# Editing a nanobody against a TNT domain-containing protein

The target is a TNT domain-containing protein from Eubacteriales, and the sequence shown may be just one domain of it.

Target sequence: MPAGTIIDRYGSQWGKYTSPAGVPYEQRALPYIENPNAYHKYEVLKPIDNVTISEIAPAFEQVGGGIQYELPNNIKKLKELDYIKEIK

Starting nanobody: QVQLVESGGGLVQAGGSLRLSCAASGFTVSSYSMWWYRQAPGKEREWVAAIDANGGDTWYADSVKGRFTISRDNAKNTVYLQMNSLKPEDTAVYYCNVELRGRGGYPGEYWGQGTQVTVSA

The two are predicted to dock like this:
């Protein structure tokens, strides 16, 4: 994942699952109601290796089809190592 | 069939200690970050502590730092929260949490039924 990539997630900094910034909520097929206070956006500051890229299957009465990035560590750890920073 | 079962809560006097357990099934606790939230009546849930996968790095909310310790026993597939020097403001239902790929490859956050901790003055 190259530096300058913008990713986001609905979830705490203890998770590792993200998407390209701006993927519509219904394409993420999350098991909970959309909560704006859980939304976080990050900028990649230096290249991240070992990212798994996948397409999200339909679930929870949502269409899915969004792109998912599974990061190699939780968000908190990646921020401490200066791989990402939170923006906005 | 991911399942988390919290236990070890109860009524304790201020200054006392409790150890909470989070027994996990359907996944291996050493492979994922796990964390504790707590929620008092009428309040939003509050993050308390986290432990990362395998490496065992730990994080604590400022309100519990130095009093609480999160740990993991991989042989028992269990995460613990040791709570010392308990205060009435620690009164809450405590939940352990994990995020992992659920059915269909989407991420899901899982937690158990919670365990009640009540700290009397």
């Amino acid at each position: 994942m190259p530096a300058g990539t913008i990713i986001d997630r609905y979830g705490s900094q203890w998770g590792k699952y993200t998407s390209p910034a701006g993927v519509p909520y219904e394409q993420r097929a999350l098991p909970y109601i959309e909560n704006p206070n859980a939304y976080h956006k990050y900028e990649v500051l230096k290249p991240i290796d070992n990212v798994t890229i996948s397409e999200i299957a339909p679930a929870f009465e949502q269409v899915g089809g969004g792109i998912q990035y599974e990061l190699p560590n939780n968000i908190k750890k990646l921020k401490e190592l200066d791989y990402i920073k939170e923006i906005k | 069939q991911v399942q988390l079962v919290e236990s070890g809560g109860g009524l304790v006097q201020a200054g006392g200690s409790l150890r909470l357990s989070c027994a996990a099934s359907g996944f291996t606790v050493s492979s994922y970050s796990m964390w504790w939230y707590r929620q008092a009546p009428g309040k939003e849930r509050e993050w308390v502590a986290a432990i990362d996968a395998n490496g065992g790095d730990t994080w604590y909310a400022d309100s519990v730092k130095g009093r609480f310790t999160i740990s993991r026993d991989n042989a028992k597939n269990t995460v613990y929260l040791q709570m010392n020097s308990l205060k009435p403001e620690d009164t809450a239902v405590y939940y352990c949490n994990v995020e992992l790929r659920g059915r269909g490859g989407y991420p899901g956050e899982y937690w158990g039924q919670g365990t009640q901790v009540t700290v009397s003055a």

The site on the target spans strands (including R9, Y17 and Q68), loops (including W14, L30 and A57 to F60) and a helix bearing K76, K77 and E80. Numbering is sequential along each chain, rather than by an antibody scheme.

All structures and binding outcomes here are computed, and none is measured. Each trial edits the parent, the best nanobody so far, and is judged against it. Edits carry forward only when a variant becomes the parent.

## Trial 1

Q: What follows from D to W at position 52 in CDR2 and Y to W at position 106 in CDR3?

A: A large predicted loss. In the parent, D52 forms a salt bridge with target K77, and Y106 rests against target A59 and F60. The variant cannot be placed reliably, so its contacts offer no explanation.

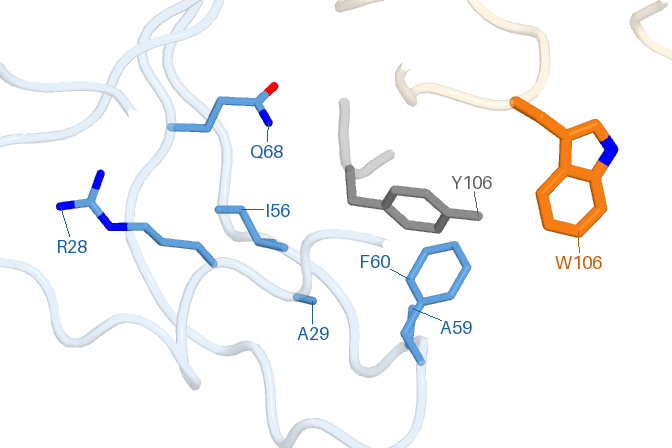
Y to W at position 106, laid onto the parent's pose near target A59 and F60, with the old side chain gray, the new one orange and target residues blue. Only one of the repeated predictions is pictured each time, with dashes for its possible hydrogen bonds; the text counts only contacts that most of the models share.

## Trial 2

Q: How about W to I at position 35 in CDR1, with G to R at position 104 in CDR3?

A: Predicted affinity rises, and this becomes the parent. I35 lies against target W14, as the tryptophan does. R104 only grazes target A57 and P58, giving up the glycine's backbone hydrogen bond to A57. Hydrogen bonds to target K16 and S54 also go, so the contacts leave the gain unexplained.

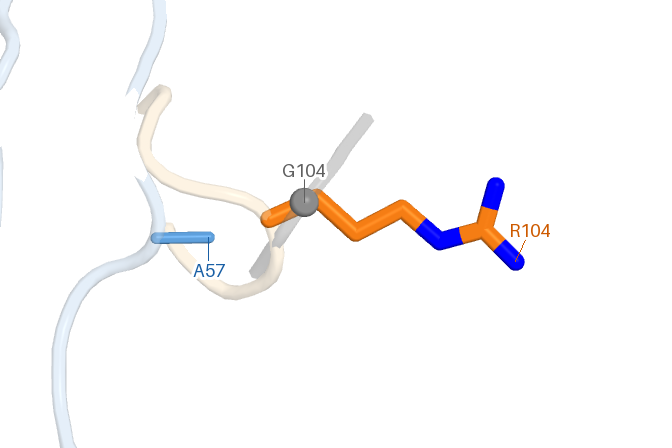
G to R at position 104, beside target A57.

## Trial 3

Q: Suppose we make D to Q at position 52 and Y to L at position 106?

A: The variant is expected to be a weaker binder. Uncharged Q52 trades the salt bridge with target K77 for hydrogen bonds to target N73 and N74. L106 skims target P58 and A59 without the ring's contact with F60, and binder P107 leaves target L30. Either edit could be responsible.

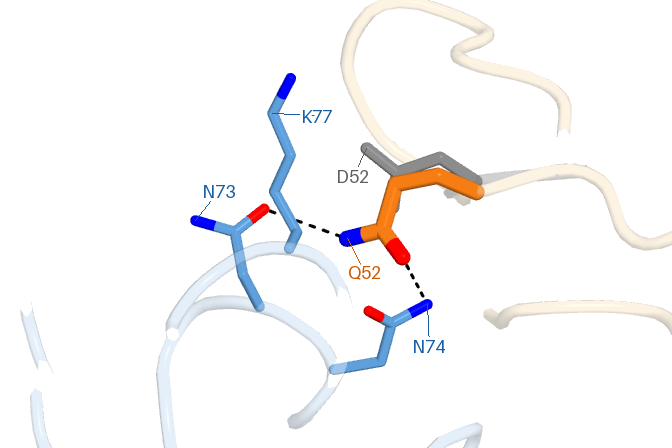
D to Q at position 52, with target N73, N74 and K77.

## Trial 4

Q: What does P to I at position 107 in CDR3 do?

A: It is predicted to be beneficial, giving a new parent. The proline lies against target L30, whereas the isoleucine only brushes target F60. The pose shifts: binder S33 now touches target W14 and hydrogen-bonds to its backbone, while binder D52 swaps target K77 for N74. The benefit may come from freeing the loop's backbone, rather than from the new side chain's contacts.

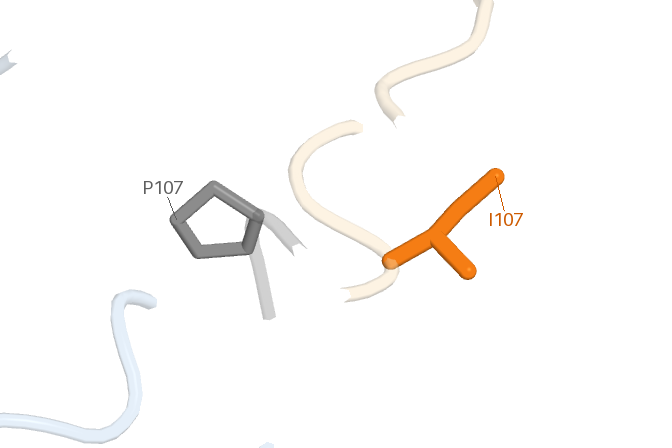
P to I at position 107, with the old binder laid onto the new pose and no target residue near enough to draw.

## Trial 5

Q: And R to P at position 101 in CDR3?

A: Predicted affinity falls sharply. R101 sits near the like charge of target R9, but it hydrogen-bonds to target Y10 and Y17 and lies against the Y17 ring. Proline, which cannot donate hydrogen bonds, hardly reaches Y17. The pose moves, and binder S33 loses target W14. In this loop, relieving the repulsion apparently fails to repay those losses.

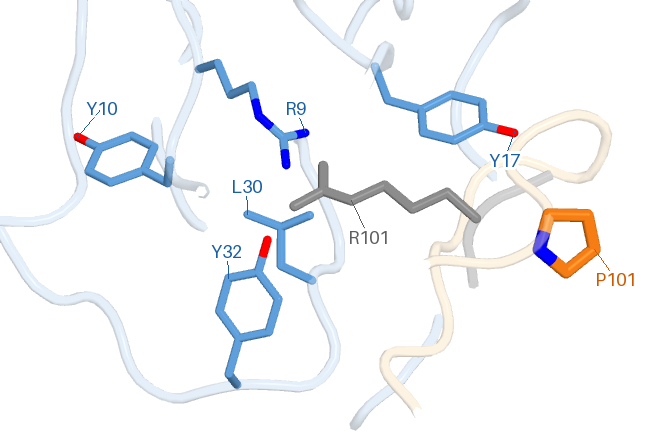
R to P at position 101, with target R9, Y10 and Y17.

## Trial 6

Q: What if we combine S to A at position 33, E to S at 99, G to Y at 102 and G to F at 105?

A: The result is a large predicted loss. A33 lacks the hydroxyl that bonds to target W14 and N74, S99 cannot keep the salt bridge to target R9, and Y102 loses the glycine's backbone bond to target Q68. F105 reaches target A57 in a shifted pose. The lost polar contacts are plausible causes, though none is isolated.

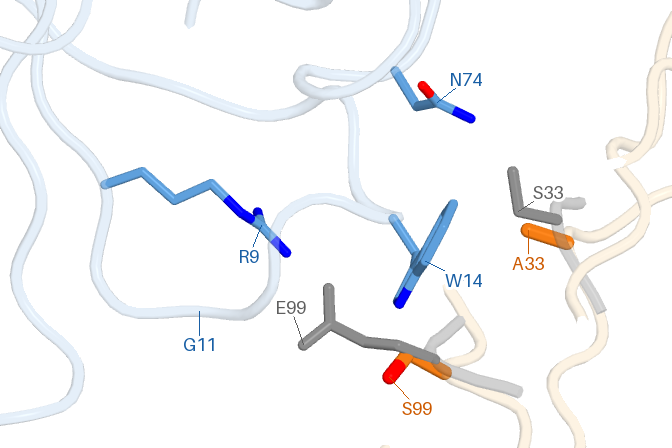
S to A at position 33 and E to S at position 99, with target R9, W14 and N74.

## Trial 7

Q: How does Y to N at position 106 fare?

A: It is predicted to bind more weakly. In this parent, Y106 nestles among target L30, P31, Y32 and F60, while the smaller asparagine meets only target A59. The pose shifts and binder S33 leaves target W14. This arrangement of the loop seems to rely on the tyrosine.

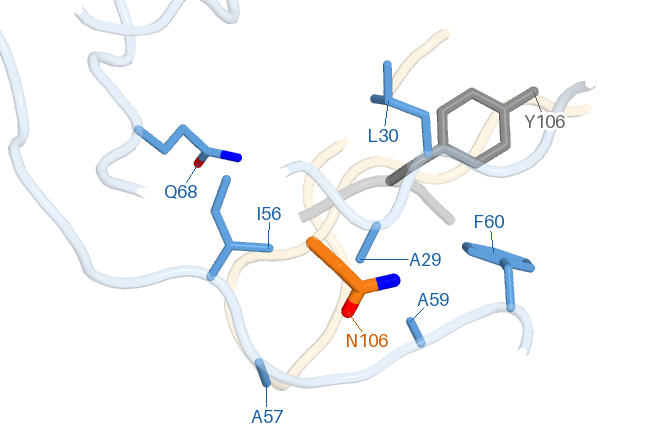
Y to N at position 106, with target L30, A59 and F60.

## Trial 8

Q: What comes of D to S at position 57 in CDR2, plus Y to W at position 106?

A: Predicted affinity falls. S57 loses the aspartate's salt bridge to target K77, although binder D52 picks one up. W106 contacts target A59 and F60 but misses L30, P31 and Y32. Both edits give something up, so the cost cannot be assigned.

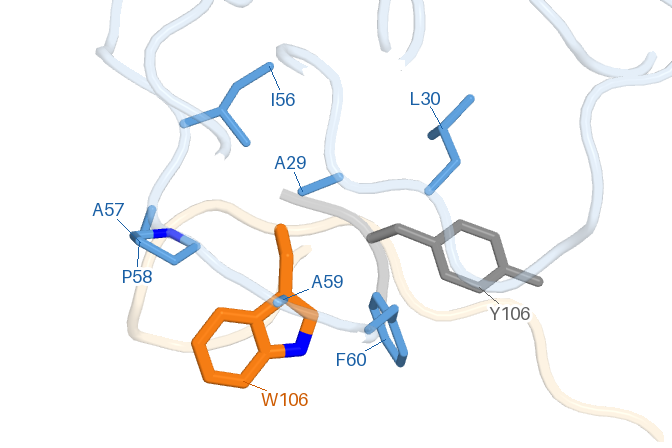
Y to W at position 106, with target L30, A59 and F60.

## Trial 9

Q: What about S to V at position 33 and R to I at position 104?

A: The pair is predicted to be deleterious. V33 touches target W14 and N74 but cannot hydrogen-bond to them as serine does. I104 keeps the backbone bond to target A57, without the arginine's packing there. Binder D57 and W59 also lose some contact with the target's helix.

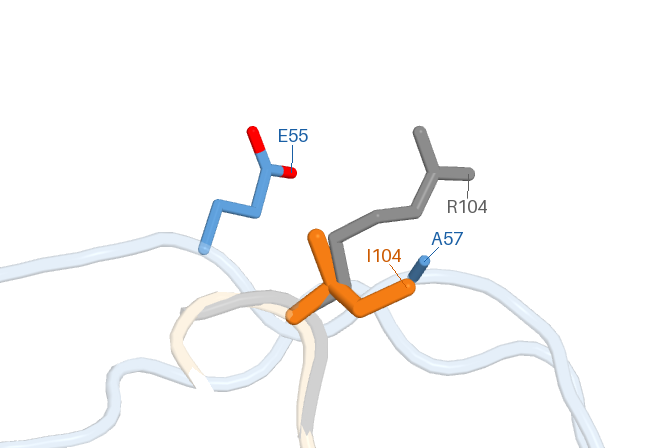
R to I at position 104, with target E55 and A57.

## Trial 10

Q: What is the effect of Y to E at position 106?

A: A predicted loss. Glutamate reaches target A59 and F60 but loses L30, P31 and Y32, and the pose shifts much as in trial 7. A carboxylate probably suits this largely nonpolar patch poorly.

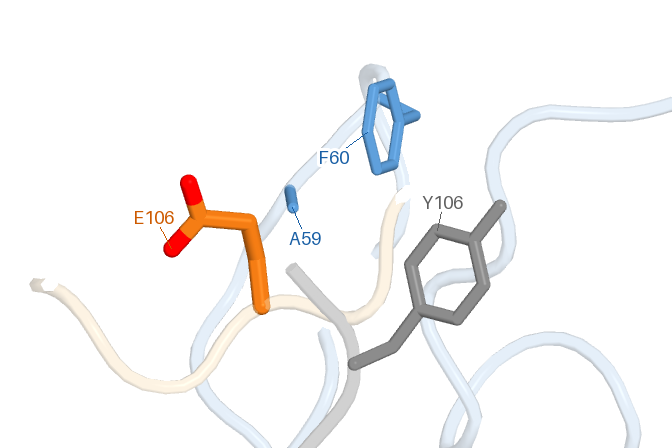
Y to E at position 106, with the old binder laid onto the new pose, near target A59 and F60.

## Trial 11

Q: Now consider G to D at position 105 in CDR3. What happens?

A: A weaker binder is expected. Glycine skims target I56 and Q68, and aspartate merely skims A57. The pose shifts, costing binder S33 its hold on target W14. The loop may need glycine's flexibility here.

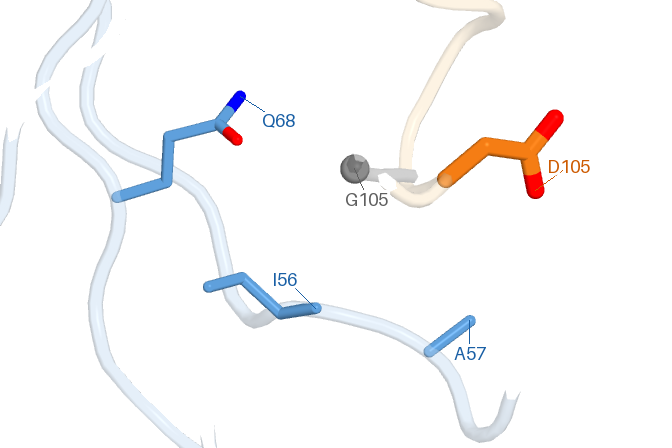
G to D at position 105, with target I56, A57 and Q68.

## Trial 12

Q: How does W to L at position 59 in CDR2 turn out?

A: Predicted affinity drops steeply. Binder W59 spreads across target W14, K76, K77 and E80, and hydrogen-bonds to E80. Leucine keeps only W14 and K76. The indole's breadth and its NH donor probably both matter.

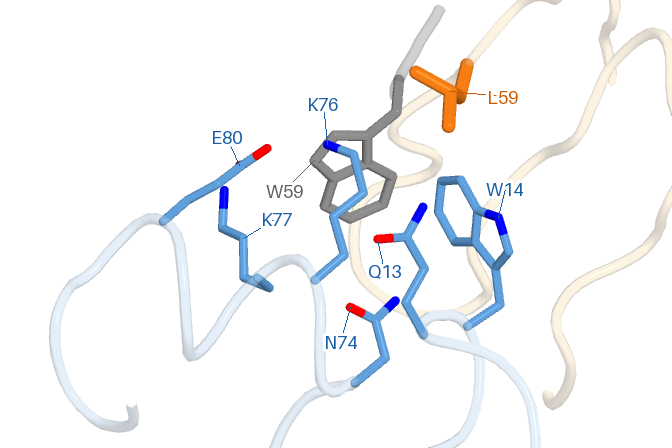
W to L at position 59, with target W14, K76, K77 and E80.

## Trial 13

Q: What if Y to P at position 32 in CDR1 joins R to P at 101, G to L at 102 and Y to N at 106?

A: The variant is predicted to bind more tightly and becomes the parent. Binder position 32 has no stable target contact before or after. In a shifted pose, P101 lies against target Y17, with no charge to repel R9. L102 gives up a backbone bond to target Q68, which binder G105 takes over, and meets target F60. N106 leaves the tyrosine's patch and hydrogen-bonds to the backbone of target A57.

The edits at 101 and 106 are each predicted losses alone, so context matters. Perhaps L102 takes over covering F60, but no trial isolates it.

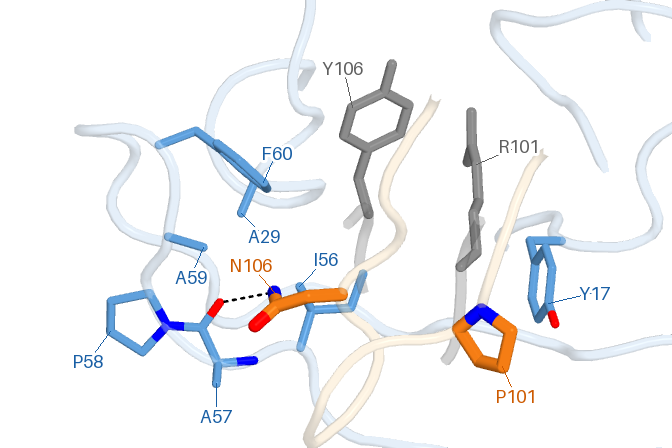
Y to N at position 106 and R to P at position 101, with target Y17, A57 and F60.

## Trial 14

Q: What follows from I to F at position 35, E to Y at 99, G to Y at 105 and I to V at 107?

A: A large predicted loss. In the parent, these positions engage target W14, R9, Q68 and L30 respectively. The variant finds no trustworthy pose, so crowding by the new rings and loss of the R9 salt bridge are only possibilities.

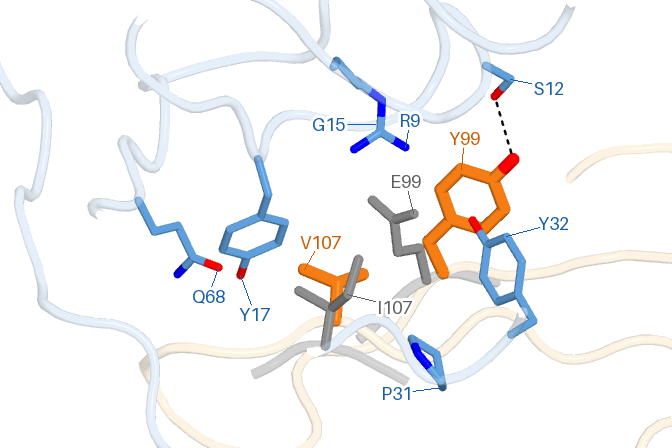
I to V at position 107 and E to Y at position 99, with target R9, Y17 and Y32.

## Trial 15

Q: How about N to F at position 106 and I to Q at position 107?

A: This is expected to be a much weaker binder. F106 exchanges the hydrogen bond to target A57 for contact with target A59 and F60, while binder L102 loses F60 and binder R104 loses its backbone bond to A57. Q107 still touches target Y17 and L30, but with a polar group. The new ring may compete with L102.

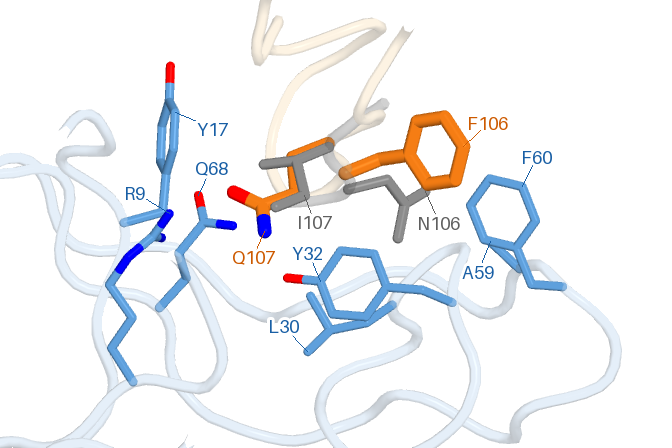
I to Q at position 107 and N to F at position 106, with target Y17, L30, A59 and F60.

## Trial 16

Q: What does I to W at position 35 do?

A: Predicted affinity falls. Both side chains meet target W14, though with tryptophan, binder E109 loses contact with target Y32. The smaller residue may let the surfaces settle together better, suggesting that it contributes in trial 2.

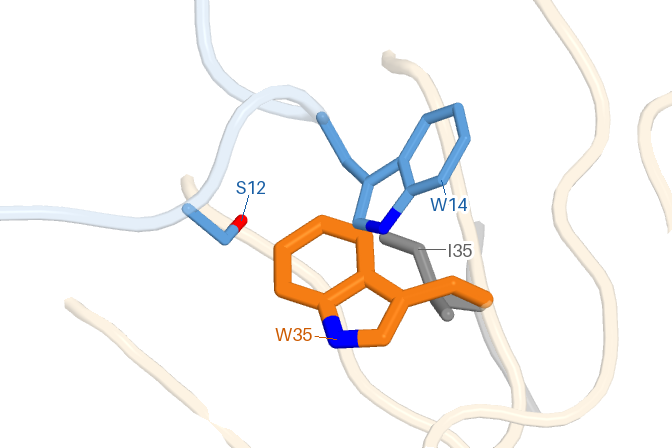
I to W at position 35, with target S12 and W14.

## Trial 17

Q: And N to Q at position 106?

A: It is predicted to be strongly deleterious. The longer amide touches target A57 and A59, and its hydrogen bond moves from the backbone of A57 to that of P58. Binder L102 again loses target F60, so one extra methylene may be enough to put the loop out of register.

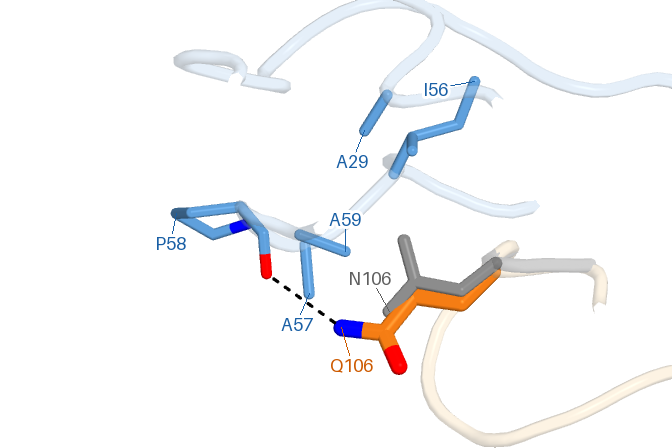
N to Q at position 106, with target A57, P58 and A59.

## Trial 18

Q: What happens with R to K at position 104?

A: The edit is predicted to be neutral, and the parent stays. Lysine keeps both the backbone hydrogen bond and the packing with target A57. Neither appears to need arginine's guanidinium group.

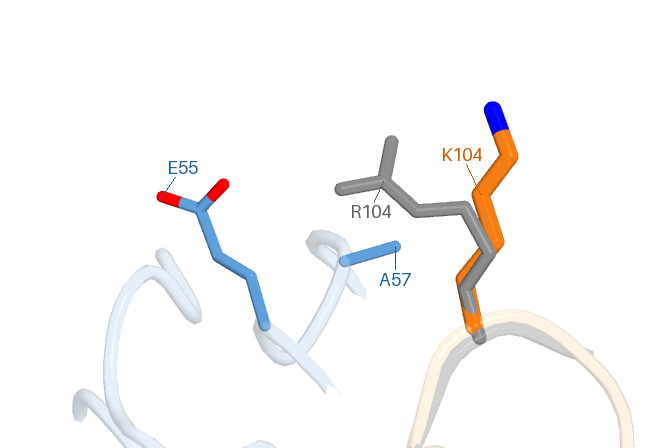
R to K at position 104, with target E55 and A57.

## Trial 19

Q: What comes of W to E at position 59 and P to M at position 101?

A: Predicted affinity falls a long way. E59 gains a salt bridge to target K76, but loses target K77 and places its charge near target E80, formerly a hydrogen-bond partner. M101 touches target Y17 as proline does, and binder S33 loses its bond to target N74. Trial 12 makes position 59 the likelier cause.

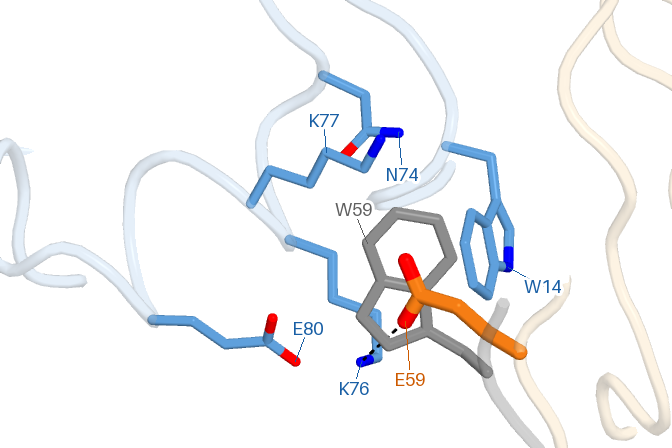
W to E at position 59, with target W14, K76, K77 and E80.

## What the target wants

The best design comes from trial 13 and carries the edits of trials 2 and 4 too. It is predicted to bind far more tightly than the start, with a confidently modelled interface.

Final nanobody: QVQLVESGGGLVQAGGSLRLSCAASGFTVSSPSMIWYRQAPGKEREWVAAIDANGGDTWYADSVKGRFTISRDNAKNTVYLQMNSLKPEDTAVYYCNVELPLRRGNIGEYWGQGTQVTVSA

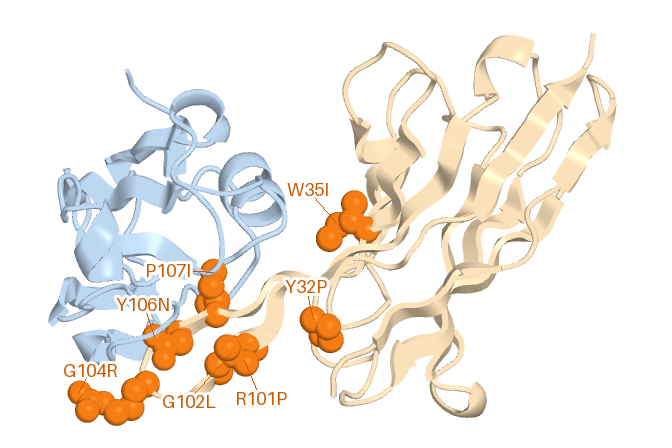
The final complex, with the target pale blue, the binder pale orange and side chains that differ from the start as orange spheres.

Around target W14 and the helix, the predictions favor tryptophan at binder position 59 and isoleucine over tryptophan at 35, supported by binder W47 and A50. They also favor keeping binder D57 and E99 opposite target K77 and R9, and binder S33 bonded to target N74, although these three are only changed alongside other edits.

In CDR3, the favored combination sets nonpolar P101, L102 and I107 against target Y17, F60 and L30. It keeps glycine at 105, accepts arginine or lysine at 104, and uses the short amide of N106 to reach the backbone of target A57.

The predictions argue against a smaller or acidic residue at 59, aspartate at 105, and a longer side chain at 106 once L102 covers target F60. They also warn against judging this loop one residue at a time, since P101 and N106 are favored only as part of a combination.